# A nanobody against a PqqD family protein

The surface that this nanobody covered on the PqqD family protein of Thermosulfurimonas marina was made of β-strands bearing aromatic and small side chains, their adjoining loops, and a hydrophobic stretch of helix. None of the binders was made or assayed, so structures and outcomes alike are computed predictions.

Target sequence: MKLSRLAISDEGFVFDPETGNAYTVNETGLLVLKALREGKSPPEIAQALSEKYEISPGAALRDIEEFLEILRRYHLWEGKTDG

Starting nanobody: QVQLAESGGGLVQAGGSLRLSCAASGRTSSLKIMGWFRQAPGKERDFVAGIFVGSGPAYYADSVKGRFTITRDNYKNTLYLQMDSLKPEDTAVYYCKGDMPQEGGFASLPVWGQGTLVTVSS

Backbone model:
């Protein structure tokens, strides 16, 4: 899985040692990214985020799906594609 | 603005050692990741080693693990690459790279140095 190669700092700085490309995530993105690396599904992550930030699981899931689309655009995620 | 300046390249015999330096100047607090890349003649620029500005482990390309060491002097804002047990295959132009976050963006903004040539003779 491509995410397993990423170097991730606790401050949200990310780089891919294979390509040398670098990225930045906020606190929520950091939590999502780490959970994905642990093999958690988007619904599982959405439930955890909804509890931590007191938002609906549906809103959390939409945020996670938007983040996955960003990861896919940068070739960091091989999940579902729209087209 | 951030500027990077490499130094320390040169000609060295196989089995020898060389230390590259990359001095950062300008808005250096914007740099969050730094690294070394190299480009051999006729090849693409390849990752060599990287480190977070701050605490964290160093990361290395498989081809240099155990032979190269990346370090940073936070006080001097200088990145180093100690290259030991050099091989002719290590001959390349070595580039220092810094990465800065973009406000509201995902991908970091890169800044590159000018490159310094390392030639390893047999």
């Amino acid at each position: 899985m491509k995410l397993s190669r990423l170097a991730i700092s606790d401050e949200g700085f990310v780089f891919d040692p294979e390509t040398g490309n670098a990225y930045t995530v906020n606190e929520t993105g950091l939590l999502v990214l780490k959970a994905l690396r642990e093999g958690k599904s988007p619904p599982e992550i959405a439930q955890a985020l909804s509890e931590k930030y007191e938002i609906s699981p549906g809103a959390a899931l939409r945020d996670i799906e938007e983040f996955l689309e960003i990861l896919r655009r940068y070739h960091l995620w091989e999940g579902k594609t729209d087209g | 603005q951030v500027q990077l300046a490499e130094s320390g390249g040169g000609l060295v015999q196989a089995g020898g050692s060389l230390r590259l330096s990359c001095a950062a100047s300008g808005r250096t607090s914007s740099l969050k990741i730094m690294g070394w890349f190299r480009q051999a003649p006729g090849k693409e620029r390849d990752f060599v080693a990287g480190i977070f500005v701050g605490s964290g482990p160093a990361y290395y390309a498989d081809s240099v693990k155990g032979r190269f060491t990346i370090t940073r002097d936070n006080y001097k804002n200088t990145l180093y690459l100690q290259m030991d047990s050099l091989k002719p295959e290590d001959t390349a132009v070595y580039y220092c790279k810094g990465d800065m976050p973009q406000e509201g963006g995902f991908a970091s903004l890169p800044v590159w140095g000018q490159g310094t040539l390392v030639t390893v003779s047999s």

Residues are numbered sequentially along each chain rather than by an antibody scheme, and all mutations were in the binder. In the starting model, the binder's CDR1, CDR2 and framework lay over the strands around target F13 and F15. CDR3 made backbone hydrogen bonds with target A22 and T24 and reached across to the helix.

## Trial 1: K32R and Y59F

With K32R and Y59F, predicted binding was about unchanged, and the starting design was retained. Arginine lay against target F13 as lysine had. Without its hydroxyl, residue 59 kept target A7 and F15 but lost P17, while binder F52 lost touch with target F15.

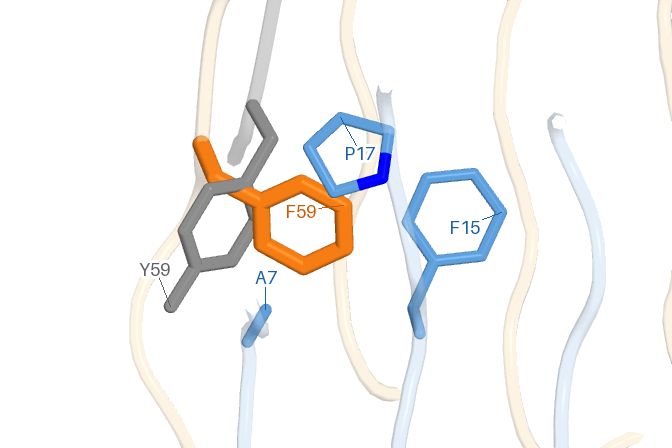
Y59F beside target A7, F15 and P17, with the old side chain in gray, the new one in orange and target residues in blue. Only one of the repeated predictions is pictured each time, with dashes for its possible hydrogen bonds; a bond that most other predictions lack is treated as absent in the text.

## Trial 2: F52L, F106Y and S108A

The combination of F52L, F106Y and S108A was predicted to reduce affinity greatly, and no reliable complex emerged. Binder F52 had covered target A7, I8, S9, F13 and F15, while binder F106 had nestled among target Y23, V25, I70, L71, Y74 and L76. Removing one ring and adding a hydroxyl to the other may have spoiled both fits.

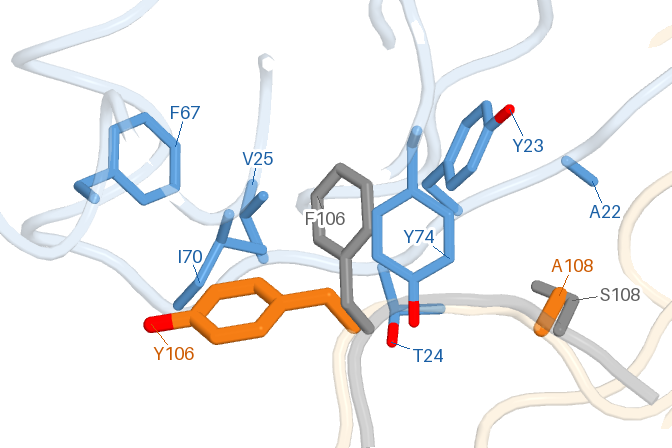
F106Y and S108A with target A22, Y23, I70 and Y74.

## Trial 3: I51L, D99W and F106I

Modelled target engagement fell sharply with I51L, D99W and F106I, and the binder could not be placed with confidence. Binder I51 had only grazed target F15. Crowding by tryptophan near target A22, or loss of the ring beside the helix, seemed likelier causes.

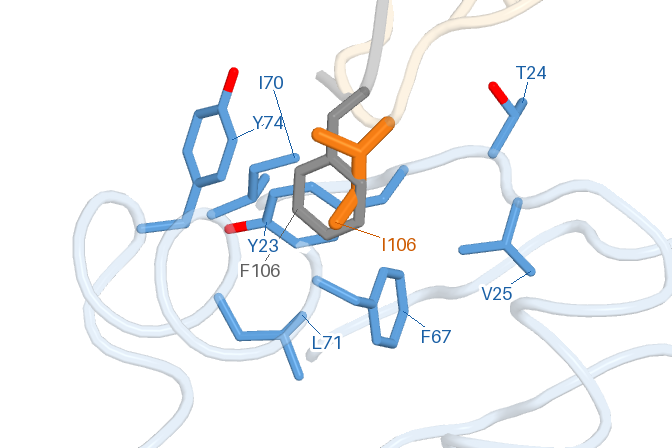
F106I among target Y23, V25, I70, L71 and Y74.

## Trial 4: F52L and D99N

F52L with D99N weakened predicted binding relative to the starting design. Leucine merely brushed target S9 and F13, where phenylalanine had spread across the strands. Binder N99 kept the contact with target A22, which binder I33 now also reached, so the missing ring was the more plausible cost.

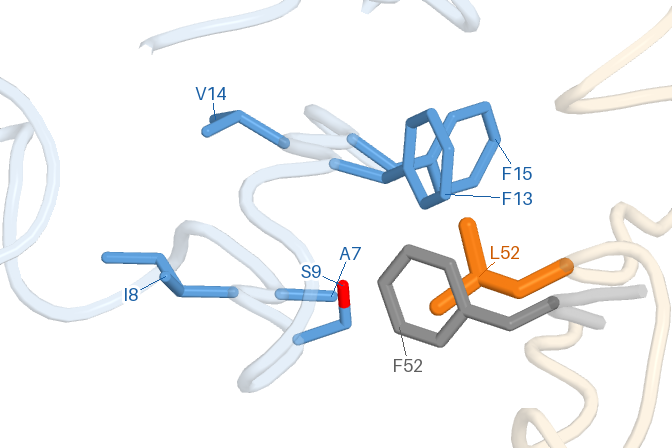
F52L over target A7, I8, S9, F13 and F15.

## Trial 5: F52M, P101S and F106L

The F52M, P101S and F106L variant had a much lower expected affinity and no dependable binding mode. Binder P101 had been at the fringe of target F13 and T24. Methionine and leucine kept the other positions hydrophobic, suggesting that greasiness might not substitute for a broad, flat ring.

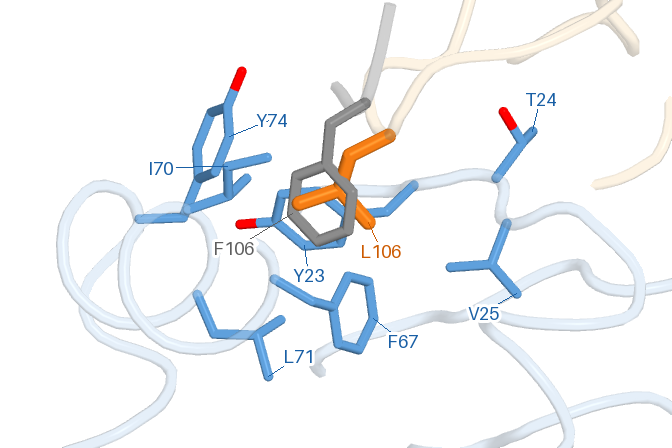
F106L among target Y23, V25, I70, L71 and Y74.

## Trial 6: Y59D and A107Y

The computed effect of Y59D and A107Y was reduced engagement, with the binder's placement uncertain. Aspartate put a charge where tyrosine had met nonpolar target A7, F15 and P17. The new tyrosine may also have been too bulky for alanine's place against target Y74.

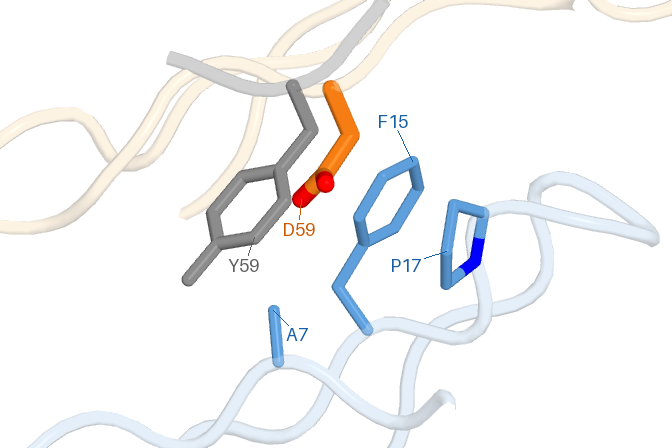
Y59D beside target A7, F15 and P17.

## Trial 7: Y59F, P101I and F106Y

Predicted binding was far weaker with Y59F, P101I and F106Y, and the model gave no trustworthy contacts. Y59F had been tolerated in trial 1, so suspicion fell on the CDR3 mutations. Replacing proline could have loosened the loop, and a hydroxyl is costly to bury without a partner.

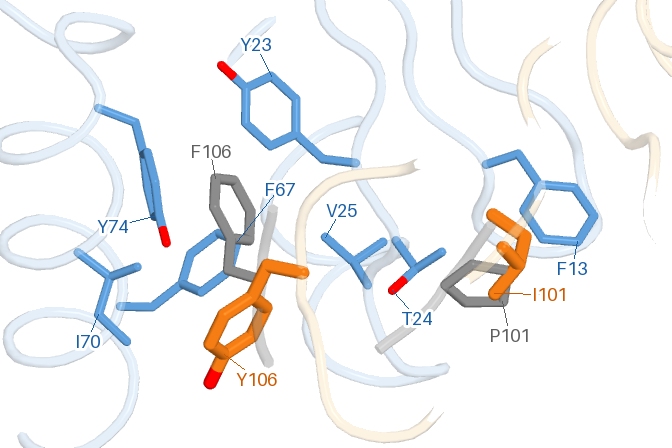
F106Y and P101I with target F13, Y23, T24, I70 and Y74.

## Trial 8: I33V, P101A and F106L

Together, I33V, P101A and F106L caused a large loss of computed affinity and left the complex ill defined. Each trimmed a side chain, which probably thinned the packing of binder residue 33 on target F13 and F15, and of residue 106 between strand and helix.

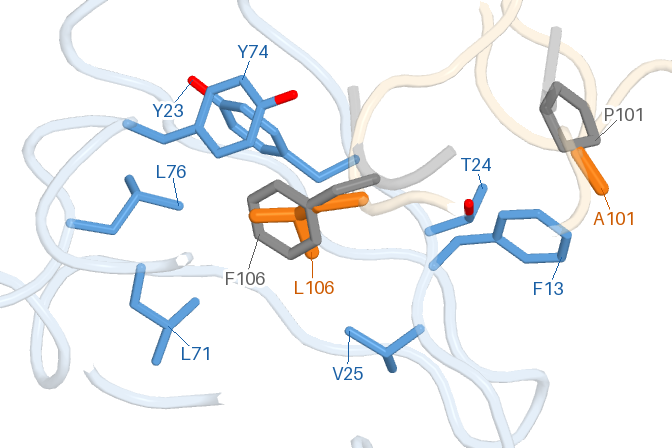
F106L and P101A with target F13, Y23, T24, L71 and Y74.

## Trial 9: D99N and S108M

D99N and S108M improved predicted engagement, and both were carried forward in the best design so far. Serine had touched only target A22. Methionine kept that contact and its backbone hydrogen bond while extending to target F13 and Y23, as a flexible, sulfur-bearing chain readily does among rings. Binder N99 rested on target A22 as aspartate had. The added packing was the visible difference, although removing a charge may also have helped.

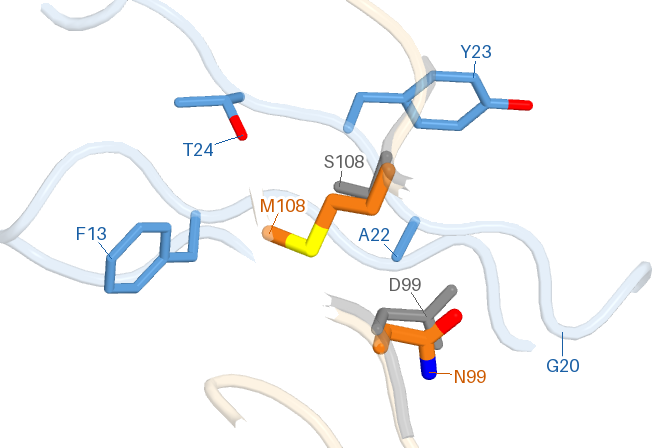
S108M and D99N with target F13, A22 and Y23.

## Trial 10: I33G, G105D and F106I

With I33G, G105D and F106I, modelled binding was much weaker than in the best design so far. Glycine gave up the contact of residue 33 with target F15, and isoleucine at 106 lost target V25, L71 and L76. Binder D105 gained a hydrogen bond to target Y74, and binder M108 reached target T24, but these apparently could not repay the lost packing.

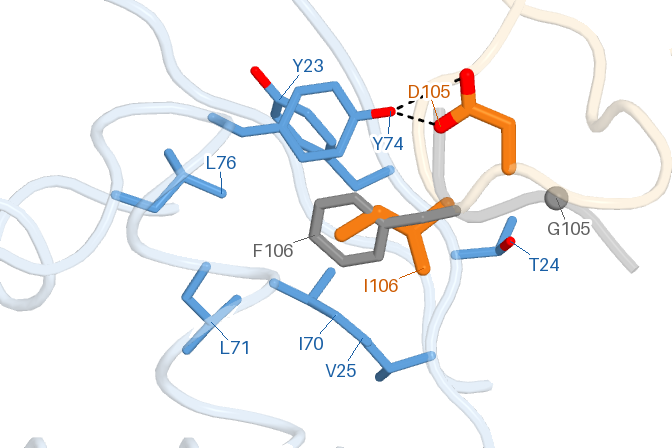
F106I and G105D with target Y23, V25, L71, Y74 and L76.

## Trial 11: G50I, G54S and S55G

The G50I, G54S and S55G variant was predicted to enhance affinity and became the best design so far. Isoleucine packed against target F15, which glycine had scarcely reached, and binder S54 formed a hydrogen bond to target E11. Residue 55 made no lasting contact in either form. Target F15 also gained binder F37 as a partner while losing binder I33 and F52. Filling a gap and adding a polar bond were both plausible benefits, but their shares could not be separated.

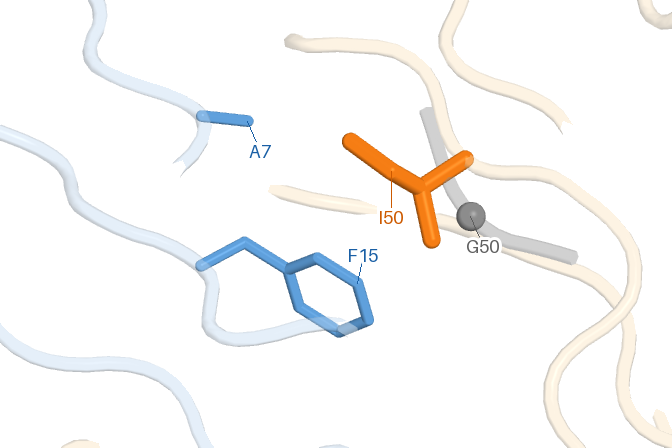
G50I beside target A7 and F15.

## Trial 12: Y59F and K97R

Y59F and K97R left computed engagement comparable to the best design so far and were not adopted. Phenylalanine still met target A7, and arginine preserved lysine's hydrogen bond to the backbone of target G20. The hydroxyl of binder Y59 again appeared dispensable.

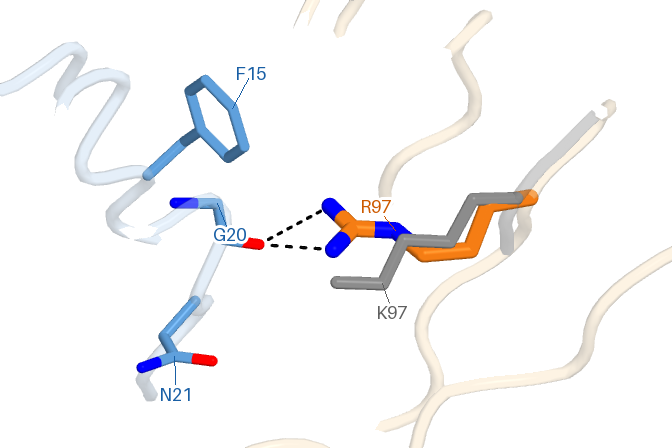
K97R near target F15, G20 and N21.

## Trial 13: I33K and S54R

I33K and S54R greatly weakened predicted binding, leaving no convincing arrangement of the complex. Lysine brought a charge to where isoleucine had touched target F13. Arginine might in principle have paired with target E11, but may have been too long for a site that serine fitted.

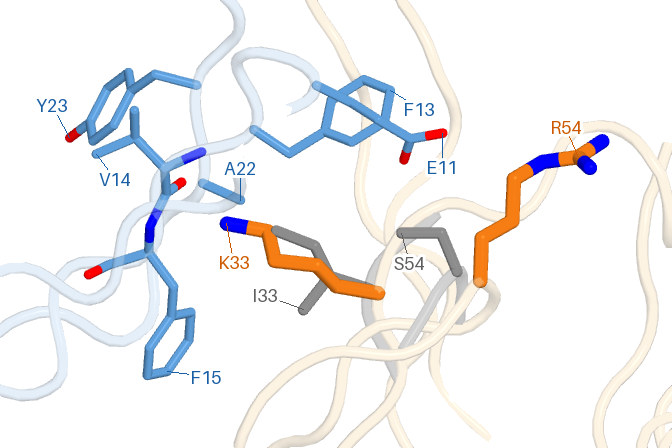
I33K and S54R, laid onto the earlier design's pose, with target E11, F13 and F15.

## Trial 14: F52Y, S54L and Y59P

In the modelled complex, F52Y, S54L and Y59P together reduced affinity. Tyrosine gained a hydrogen bond to the backbone of target A7 but lost I8. Leucine lay against target E11 and F13, trading serine's hydrogen bond for a nonpolar contact probably ill suited to a carboxylate. Proline still touched target A7, while binder P101 slipped away from target F13.

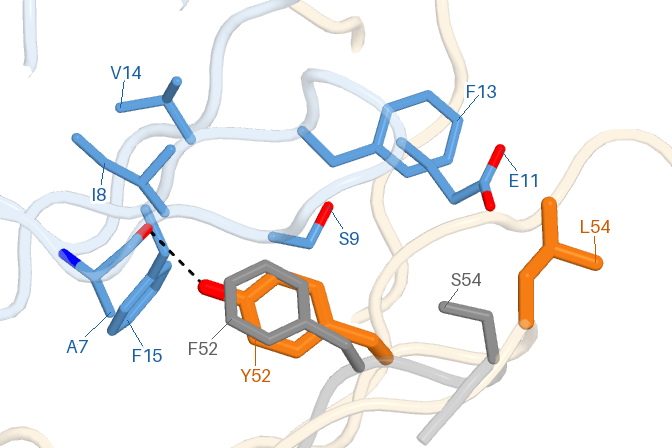
F52Y and S54L with target A7, I8, E11 and F13.

## Trial 15: S54G and M108A

Expected engagement dropped steeply with S54G and M108A. Glycine could not keep the hydrogen bond to target E11. Alanine held on to target A22, backbone bond included, but lost F13, Y23 and T24. One or both side chains evidently contributed much that the backbone could not.

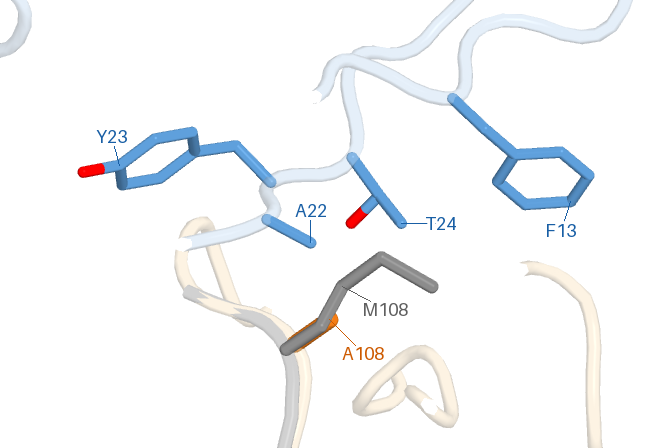
M108A with target F13, A22, Y23 and T24.

## Trial 16: F52Y and F106K

Binding was predicted to be far weaker with F52Y and F106K. Tyrosine kept its packing and added hydrogen bonds to the backbone of target A7 and F13. Lysine stayed tied to target T24 through its backbone, but packed only against target I70. A charged chain in place of a ring in that hydrophobic pocket was the likely cause.

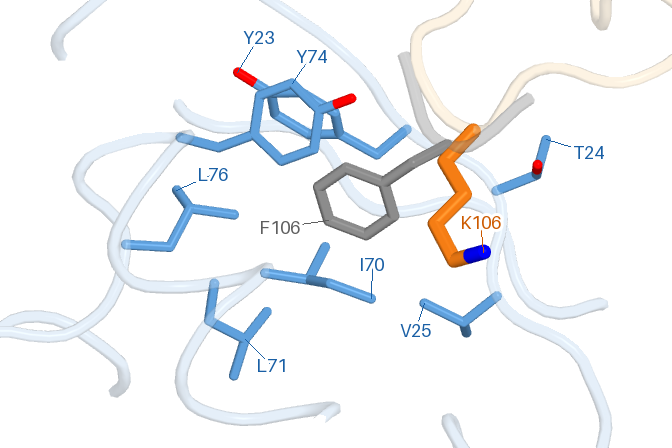
F106K among target Y23, T24, V25, I70 and Y74.

## Trial 17: N99D and M108S

N99D and M108S, which reversed trial 9, lowered computed affinity. Both positions still contacted target A22, but serine fell short of target F13, Y23 and T24. This supported the value of methionine's reach, though again without separating it from the charge at 99.

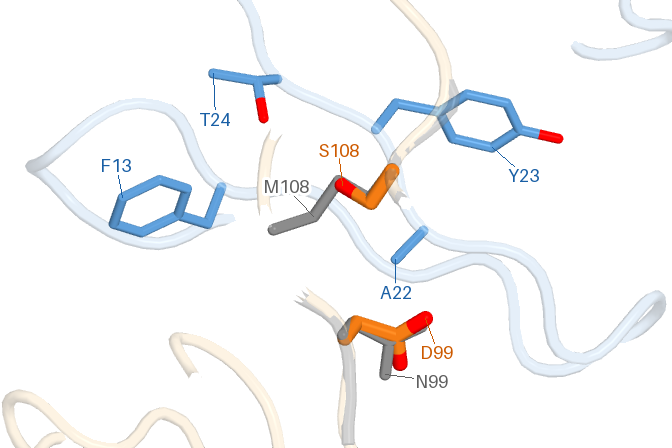
M108S and N99D with target F13, A22, Y23 and T24.

## Trial 18: I33V, G105A and M108S

The predicted effect of I33V, G105A and M108S was a large fall in engagement. Serine again lost target F13, Y23 and T24, and residue 33 shifted from target F13 to F15. Residue 105 lost its backbone hydrogen bond to target T24, perhaps because the loop relied on glycine's flexibility.

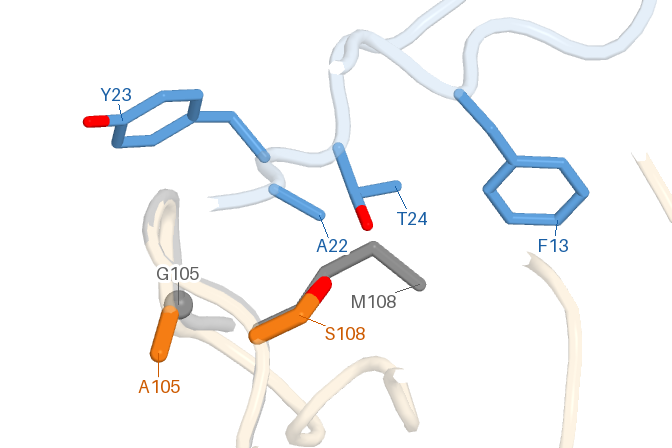
M108S and G105A with target F13, A22, Y23 and T24.

## Trial 19: I50L, F106S and A107V

I50L, F106S and A107V weakened modelled binding. Leucine kept target F15, and valine kept target Y23 and Y74. Serine retained the backbone bond with target T24 and hydrogen-bonded to Y74, but gave up the ring's packing, which was the probable cost. Binder I33 regained target F15. The contacts did not clearly explain why this loss was milder than in other variants lacking F106.

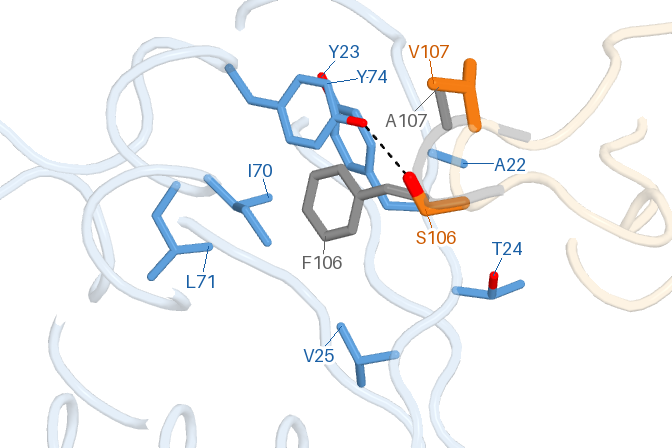
F106S and A107V with target Y23, T24, I70 and Y74.

## The final design

The best design overall came from trial 11 and carried G50I, G54S, S55G, D99N and S108M. It was predicted to bind far better than the starting nanobody, with moderate confidence in the modelled interface.

Final nanobody: QVQLAESGGGLVQAGGSLRLSCAASGRTSSLKIMGWFRQAPGKERDFVAIIFVSGGPAYYADSVKGRFTITRDNYKNTLYLQMDSLKPEDTAVYYCKGNMPQEGGFAMLPVWGQGTLVTVSS

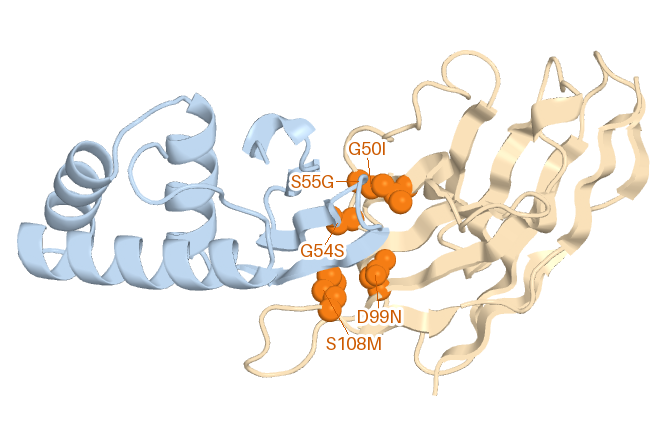
The final complex, with the target in pale blue, the binder in pale orange and side chains that differ from the start as orange spheres.

## What the target asked of a binder

The predictions favored two phenylalanine anchors: binder F106 in the pocket formed by target Y23, V25, I70, L71, Y74 and L76, and binder F52 across target A7, I8, S9 and F13. Every variant that replaced either fared worse, although each also carried other mutations.

Around these anchors, the models favored hydrophobic side chains with enough reach to meet the target's rings: methionine at binder position 108 for target F13 and Y23, and isoleucines at 50 and 33 for target F15 and F13. The favored polar contacts joined binder S54 to target E11, the CDR3 backbone to target A22 and T24, and lysine or arginine at binder position 97 to the backbone of target G20. Conservative exchanges at binder positions 32, 59 and 97 made little difference.

The predictions argued against shrinking the packing side chains, placing charges on the nonpolar patches, or giving up a well-fitted ring in return for a hydrogen bond.